Researcher: The site on putative septation protein SpoVG poses a mixed chemical problem: a helix exposes alanines and leucines among charged residues, so a binder must cover greasy surface without stranding charges away from water.

The target sequence is: MVEITEVRIYKMENSGNLKAYATVTLDESYAVHGLKVLEGEKGLWVSMPATKSKKTGEFKDVFHPISPEAREGLVAAVLLKYGDDGVGEAS

The starting binder, a nanobody, is: EVQLVESGGGLVQPGGSLTLSCAASGFTVSDYVSAWYRQAPGKKRELVAFIVRRGYPRNMDSVKGRFTISRDNAKNSVYLQMNSLRAEDTAVYYCAATDMDTGRISWGQGTLVTVSS

Computed backbone of the complex, before any changes:
Amino acid sequence: MVEITEVRIYKMENSGNLKAYATVTLDESYAVHGLKVLEGEKGLWVSMPATKSKKTGEFKDVFHPISPEAREGLVAAVLLKYGDDGVGEAS
Amino acid sequence: EVQLVESGGGLVQPGGSLTLSCAASGFTVSDYVSAWYRQAPGKKRELVAFIVRRGYPRNMDSVKGRFTISRDNAKNSVYLQMNSLRAEDTAVYYCAATDMDTGRISWGQGTLVTVSS
């Protein structure tokens, strides 16, 4: 499994569904920008960086994990880092 | 019913070692992403290490090479092995479990580690 060596969280100040942007560094060598922490009906989830296709109008990931193990590691790293100081207490 | 109980904190000299334990009850620990966080006096709580459901551990840069997270599924427990301890490692250490379907984090009450001569 590729090692996630750094996660940076940029929290949003508003109350919308977008809670944060995230950047991850892989194997101390590659930075991936444009991950998002979003609030949905089930709770928090992580969106992958994506672009909109000119031909179809659909969003396509420019980066995503292709195995369940890699997805869990990436999503977990982002969510746990988001919880670092996010809402330990509501004041 | 979900509970996490940390233990093993205490006073230790610089350069020493300490093992923290986190006993989980009310759920199967291997179904969750388990983590250790710490909060030093006057500082924000920070992620230290986590172990994914399949058992692959990760350490954050602040403790890289010195701390090791592990899990014992038979004992339904998570551990943090801390080596080469420094004064800046003084903090309350919290065990946490994250439900990957909801993103909800369950927290333990914390165990104090003091590194001092």

Modeller: All structures and outcomes here come from computed predictions, not measurements. Numbering is sequential along each chain, not an antibody scheme. Residues are the binder's unless assigned to the target.

Researcher: The first trial changes Arg53 to His, Arg58 to Phe and Ile105 to Phe. Arg53 salt-bridges target Glu72, Arg58 hydrogen-bonds to the backbone of target Ile4, and Ile105 grazes target Gly83. How does the variant stack up against the start?

Modeller: Roughly level in predicted binding, so the start remains the baseline. Both polar links go, while Phe58 meets target Ile4 and Gly73, and Phe105 meets target Leu80 and Gly83. Added packing may offset the losses.

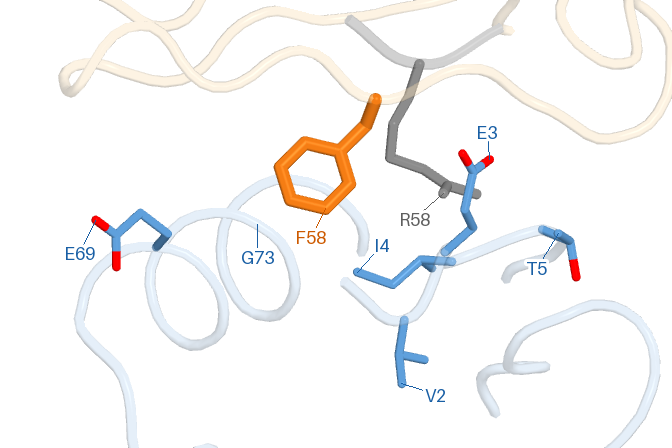
Arg58 to Phe near target Glu3, Ile4 and Gly73, with the old side chain gray, the new one orange and target residues blue. In every panel, a dashed line is a polar contact in that particular model; the text follows the consensus of the predictions, so the two can differ.

Researcher: Gly103, in CDR3, skims target Leu44 and Leu79. Would changing Gly103 to Asn cost the binder grip?

Modeller: Yes, its predicted grip loosens. No reliable bound arrangement emerges, so the cause is uncertain, though a polar amide may sit poorly beside two leucines.

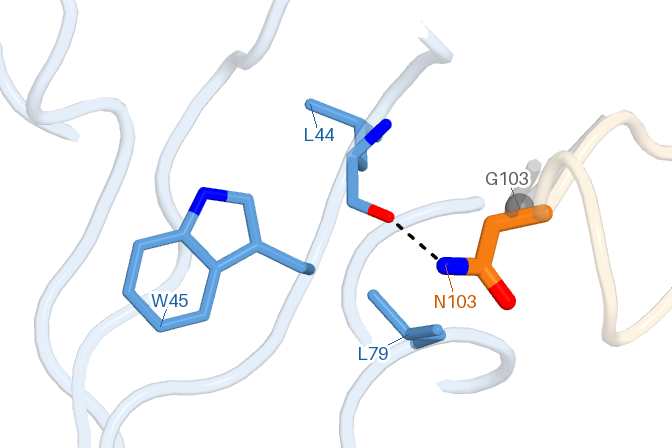
Gly103 to Asn near target Leu44, Trp45 and Leu79.

Researcher: Phe50, in CDR2, lies against target Ala76, Ala77 and Leu80. Does binding survive Phe50 to His intact?

Modeller: No, it is predicted to weaken, and the binder cannot be placed with confidence. The smaller, more polar ring is probably a poorer cover for this nonpolar helix face.

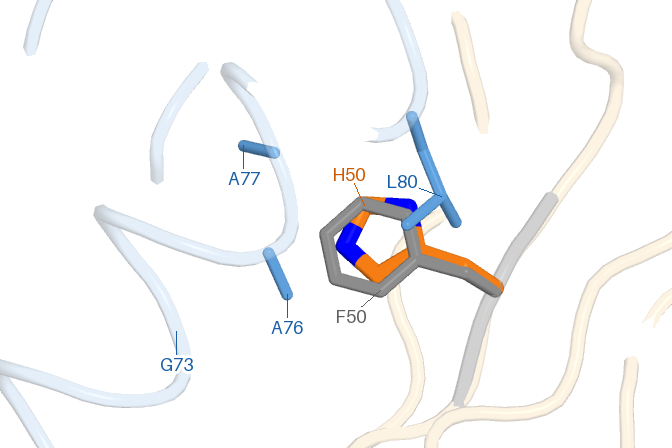
Phe50 to His, overlaid on the earlier pose, near target Ala76, Ala77 and Leu80.

Researcher: Take Arg53 to Tyr, Tyr56 to Phe and Asp101 to Tyr. Arg53 pairs with target Glu72, Tyr56 hydrogen-bonds to target Glu69, and Asp101 brushes target Lys42. Tell me whether these substitutions affect binding.

Modeller: They seem to: modelled binding weakens, with no dependable pose. Removing polar partners for two glutamates could matter, but no substitution can be singled out.

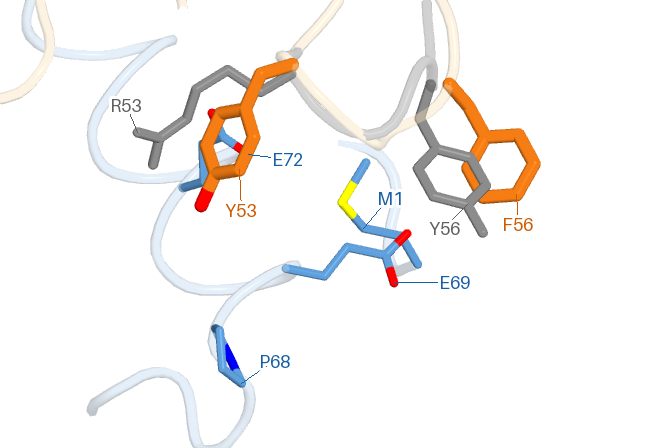
Arg53 to Tyr and Tyr56 to Phe, overlaid on the earlier pose, near target Glu69 and Glu72.

Researcher: Phe50 to Val, Arg53 to Gly and Tyr56 to Lys replace partners of target Leu80, Glu72 and Glu69, respectively. Where does this variant stand against the baseline?

Modeller: Behind it in the predictions. Its contacts are too uncertain to read, though losing both a broad ring and a salt bridge is a plausible cause.

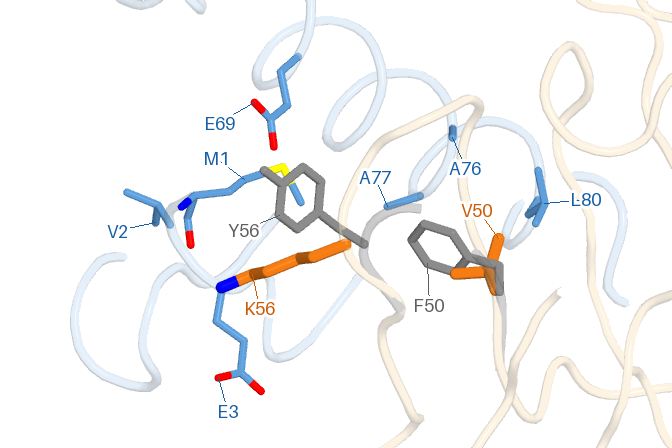
Phe50 to Val and Tyr56 to Lys, overlaid on the earlier pose, near target Glu69, Ala76 and Leu80.

Researcher: Thr98, in CDR3, rests on target Leu80. With Thr98 to Leu, would the binder lose its hold?

Modeller: No, its predicted hold tightens greatly, and this becomes the baseline. Leu98 spans target Ala76, Leu79 and Leu80, and Ile105 also settles on target Leu80. The longer, nonpolar side chain probably fills space that threonine leaves open, outweighing two lost framework hydrogen bonds.

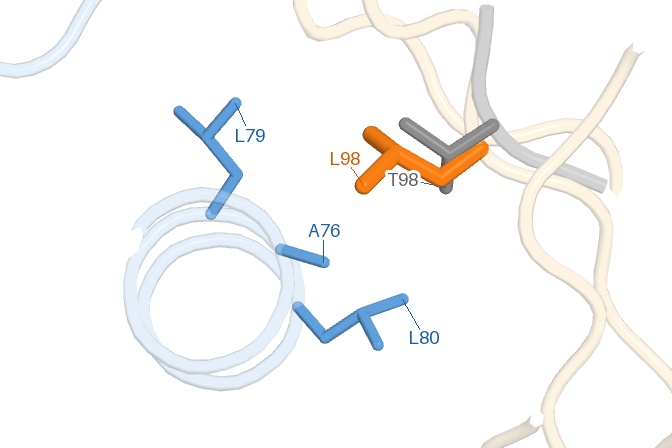
Thr98 to Leu near target Ala76, Leu79 and Leu80.

Researcher: In this baseline, Tyr56 touches target Met1, Thr102 shares a backbone hydrogen bond with target Leu44, and Gly103 lies near that leucine. Does binding come through Tyr56 to Trp, Thr102 to Tyr and Gly103 to Glu intact?

Modeller: No, computed binding weakens sharply. Trp56 reaches target Glu69 and Glu103 meets target Leu44, but the backbone bond disappears and Leu98 leaves target Leu79. A charge against leucine, or tyrosine's bulk, may displace CDR3.

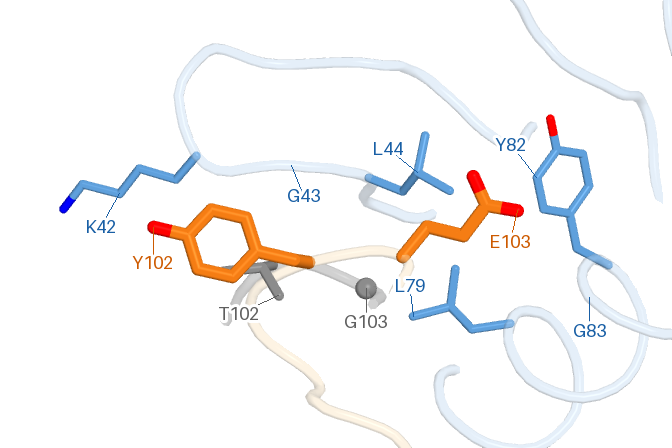
Gly103 to Glu and Thr102 to Tyr near target Lys42, Leu44 and Leu79.

Researcher: Tell me whether Gly103 to Lys alone matters, given that glycine hardly reaches target Leu44 and Leu79.

Modeller: It seems to: predicted binding weakens. Lys103 contacts both leucines, yet Leu98 again loses target Leu79 and Thr102 loses its backbone bond. The long, charged side chain may gain its contacts at its neighbours' expense.

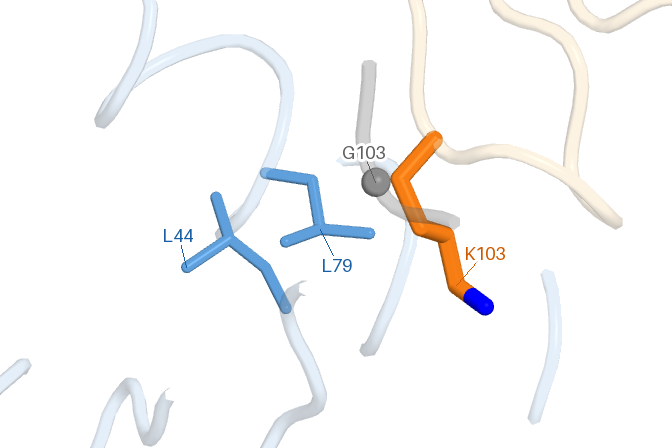
Gly103 to Lys near target Leu44 and Leu79.

Researcher: Phe50 to Leu replaces the ring covering target Ala76, Ala77 and Leu80. How does that compare with the baseline?

Modeller: It falls behind on predicted binding. Leu50 keeps target Ala77 and Leu80 but misses target Ala76. Being nonpolar is apparently not enough here, and the ring's breadth probably counts.

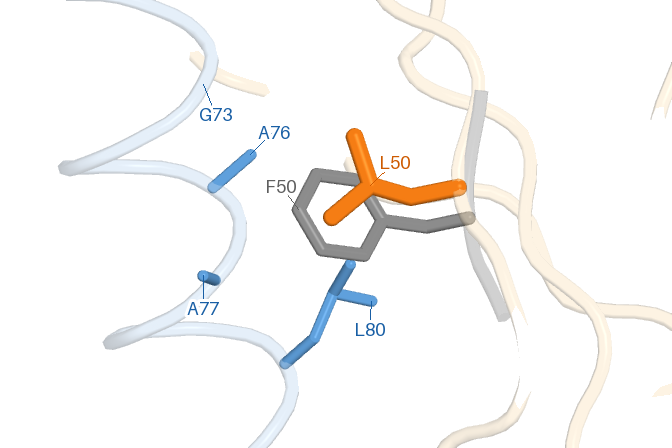
Phe50 to Leu near target Ala76, Ala77 and Leu80.

Researcher: Leu98 sits among target Ala76, Leu79 and Leu80. Would Leu98 to Phe loosen the grip?

Modeller: Yes, the modelled grip loosens greatly. Phe98 loses target Ala76, Tyr37 and Ile105 stop packing against target Leu80, and Thr102's backbone bond goes. The rigid ring seems to crowd the surrounding interface.

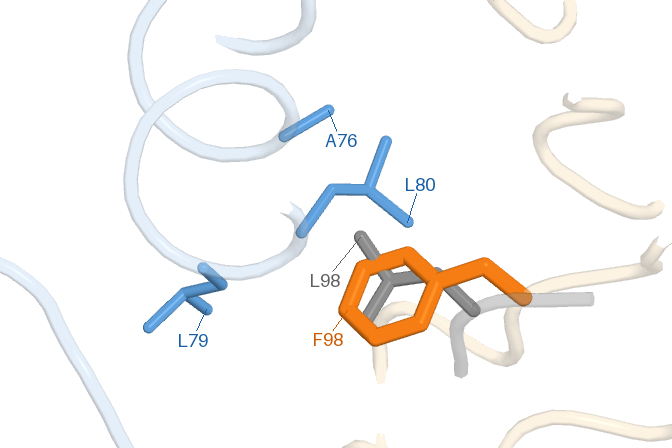
Leu98 to Phe near target Ala76, Leu79 and Leu80.

Researcher: Val52, in CDR2, leans on target Glu72. Is binding preserved with Val52 to Tyr?

Modeller: No, it is expected to weaken. Tyr52 adds target Gly73 and Arg45 gains hydrogen bonds, but Phe50 loses target Ala76 and Tyr37 loses target Asp84. The large ring may shift how the binder sits on the helix.

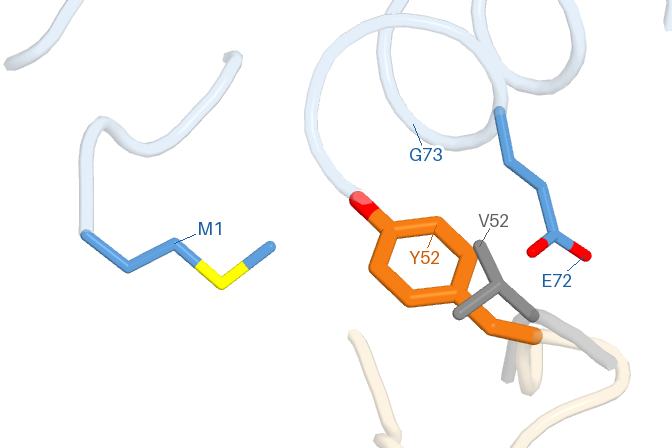
Val52 to Tyr near target Met1, Glu72 and Gly73.

Researcher: Tyr56 lies against target Met1. Tell me whether Tyr56 to His makes a difference.

Modeller: It doesn't appear to: predicted binding is similar, and the baseline stands. His56 only grazes target Glu69, which suggests that the methionine contact contributes little.

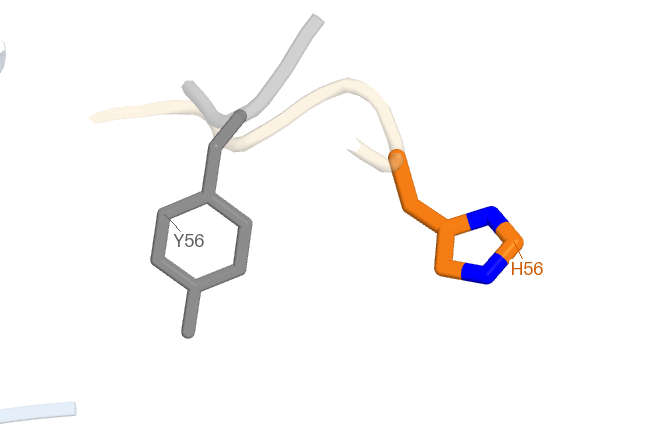
Tyr56 to His, with the old binder overlaid on the new pose and no target residue close enough to draw.

Researcher: Val33, in CDR1, contacts target Ala76, Arg54 contacts target Glu69, and Asp101 skims target Lys42. How does a variant with Val33 to Lys, Arg54 to His and Asp101 to Gln rank?

Modeller: Far behind the baseline in predicted binding, with no trustworthy pose. Lysine's charge facing the nonpolar patch is one suspect, but the trial does not isolate it.

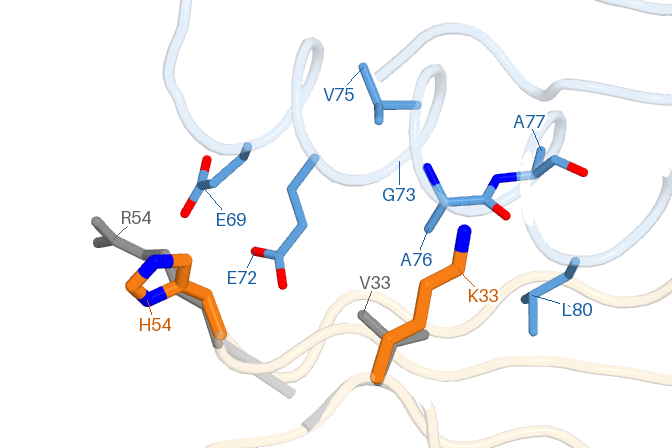
Val33 to Lys and Arg54 to His, overlaid on the earlier pose, near target Glu69, Glu72 and Ala76.

Researcher: Leu98 to Met puts an unbranched chain where leucine meets target Ala76, Leu79 and Leu80. Would the binder lose grip?

Modeller: Yes, its computed grip loosens. Met98 touches the same residues, so the contacts do not explain the drop. Methionine's greater flexibility may make it costlier to hold in place.

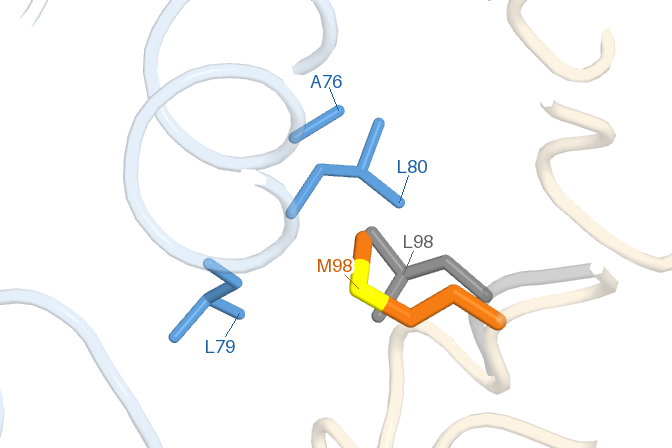
Leu98 to Met near target Ala76, Leu79 and Leu80.

Researcher: Arg58 now only brushes the target's N-terminal stretch and target Glu69 and Gly73. Does binding survive Arg58 to His?

Modeller: Yes, and it is predicted to improve, so His58 joins Leu98 in the baseline. It rests against target Glu3 and hydrogen-bonds to the backbone of target Ile4. Asn59 gains hydrogen bonds to target Glu3, and Met60 meets target Thr5. The compact ring probably lets these stretches of chain draw together.

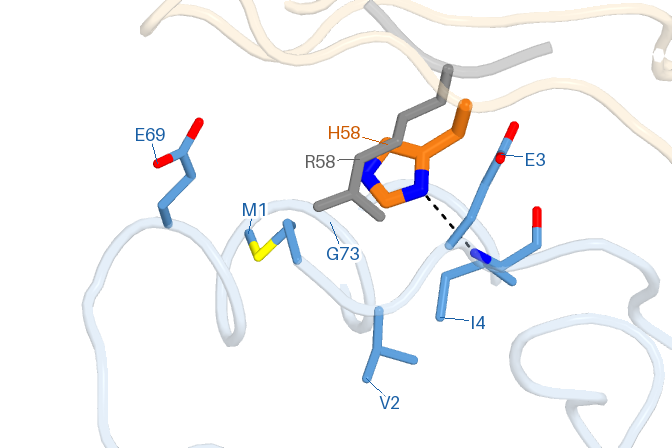
Arg58 to His near target Val2, Glu3 and Ile4.

Researcher: Leu98 still spans target Ala76, Leu79 and Leu80. Tell me whether Leu98 to Trp alters binding.

Modeller: It seems to: predicted binding weakens greatly. Trp98 keeps those partners, but Ala35 and Tyr37 lose their packing against target Leu80, and Met100 leaves target Ala76. The bulky indole may prop the surfaces apart.

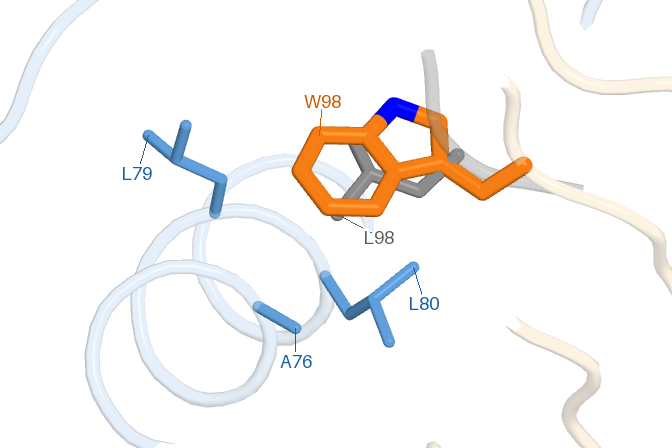
Leu98 to Trp near target Ala76, Leu79 and Leu80.

Researcher: Consider Val52 to Ile, Tyr56 to Val and Gly103 to Val. Val52 touches target Glu72, Tyr56 now contacts target Met1 and Glu69, and Gly103 skims target Leu44 and Leu79. How does this stack up?

Modeller: Ahead of the baseline in predicted binding, and all three are kept. Ile52 reaches target Glu69 as well as Glu72, Val56 retains target Glu69, and Val103 nestles against both target leucines. Compact nonpolar side chains may add packing without crowding, although their separate shares are unknown.

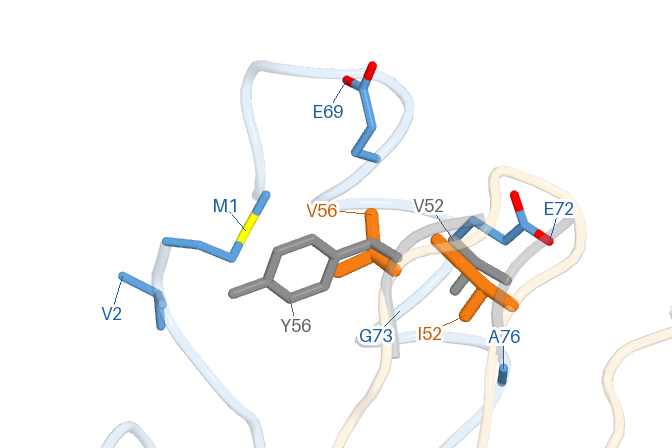
Val52 to Ile and Tyr56 to Val near target Met1, Glu69 and Glu72.

Researcher: Leu98 to Asn swaps the side chain on target Ala76, Leu79 and Leu80 for an amide of similar shape. Would the hold slacken?

Modeller: Yes, the predicted hold slackens greatly. Asn98 keeps only target Leu80, while Ala35, Tyr37 and Leu47 all lose their packing on that leucine. This position apparently needs nonpolar character as well as shape.

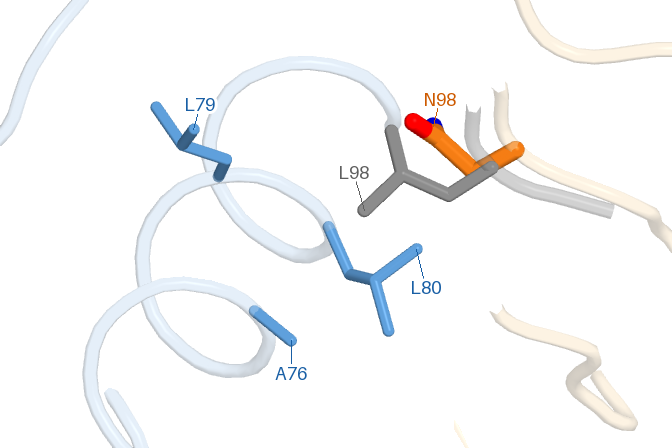
Leu98 to Asn near target Ala76, Leu79 and Leu80.

Researcher: Which design ranks highest overall?

Modeller: The one combining Val52 to Ile, Tyr56 to Val, Arg58 to His, Thr98 to Leu and Gly103 to Val. It is predicted to bind far better than the start, with a confidently modelled interface.

Its sequence is: EVQLVESGGGLVQPGGSLTLSCAASGFTVSDYVSAWYRQAPGKKRELVAFIIRRGVPHNMDSVKGRFTISRDNAKNSVYLQMNSLRAEDTAVYYCAALDMDTVRISWGQGTLVTVSS

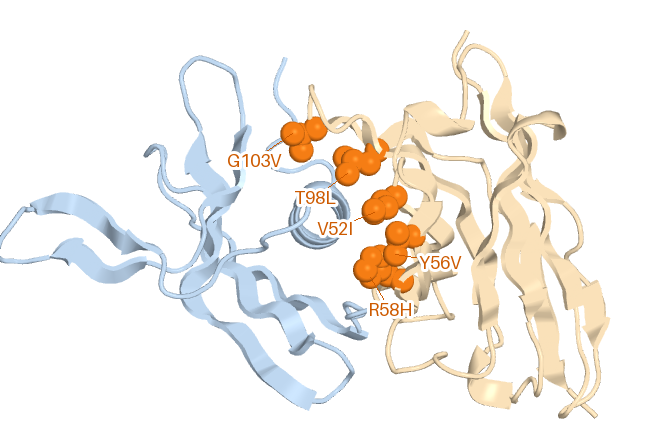
The whole final complex, with the target pale blue, the binder pale orange and side chains that differ from the start as orange spheres.

Researcher: What does this target want from a binder?

Modeller: The predictions favor a close-fitting nonpolar cover over target Ala76, Leu79 and Leu80, carried by Leu98 and Phe50 with support from Val33, Ala35, Tyr37 and Leu47. At binder position 98, leucine beats polar, flexible and aromatic alternatives. At 50, phenylalanine beats leucine and histidine.

Around that core, they favor His58 beside target Glu3 and Ile4 and, as a group, compact branched side chains at binder positions 52, 56 and 103. The best design also pairs Arg53 and Arg54 with target Glu72, though no trial isolates either arginine. The things to avoid are aromatic bulk at 52 or 98, asparagine or lysine at 103, and substitutions that gain a local contact while pulling neighbours off the target's leucines.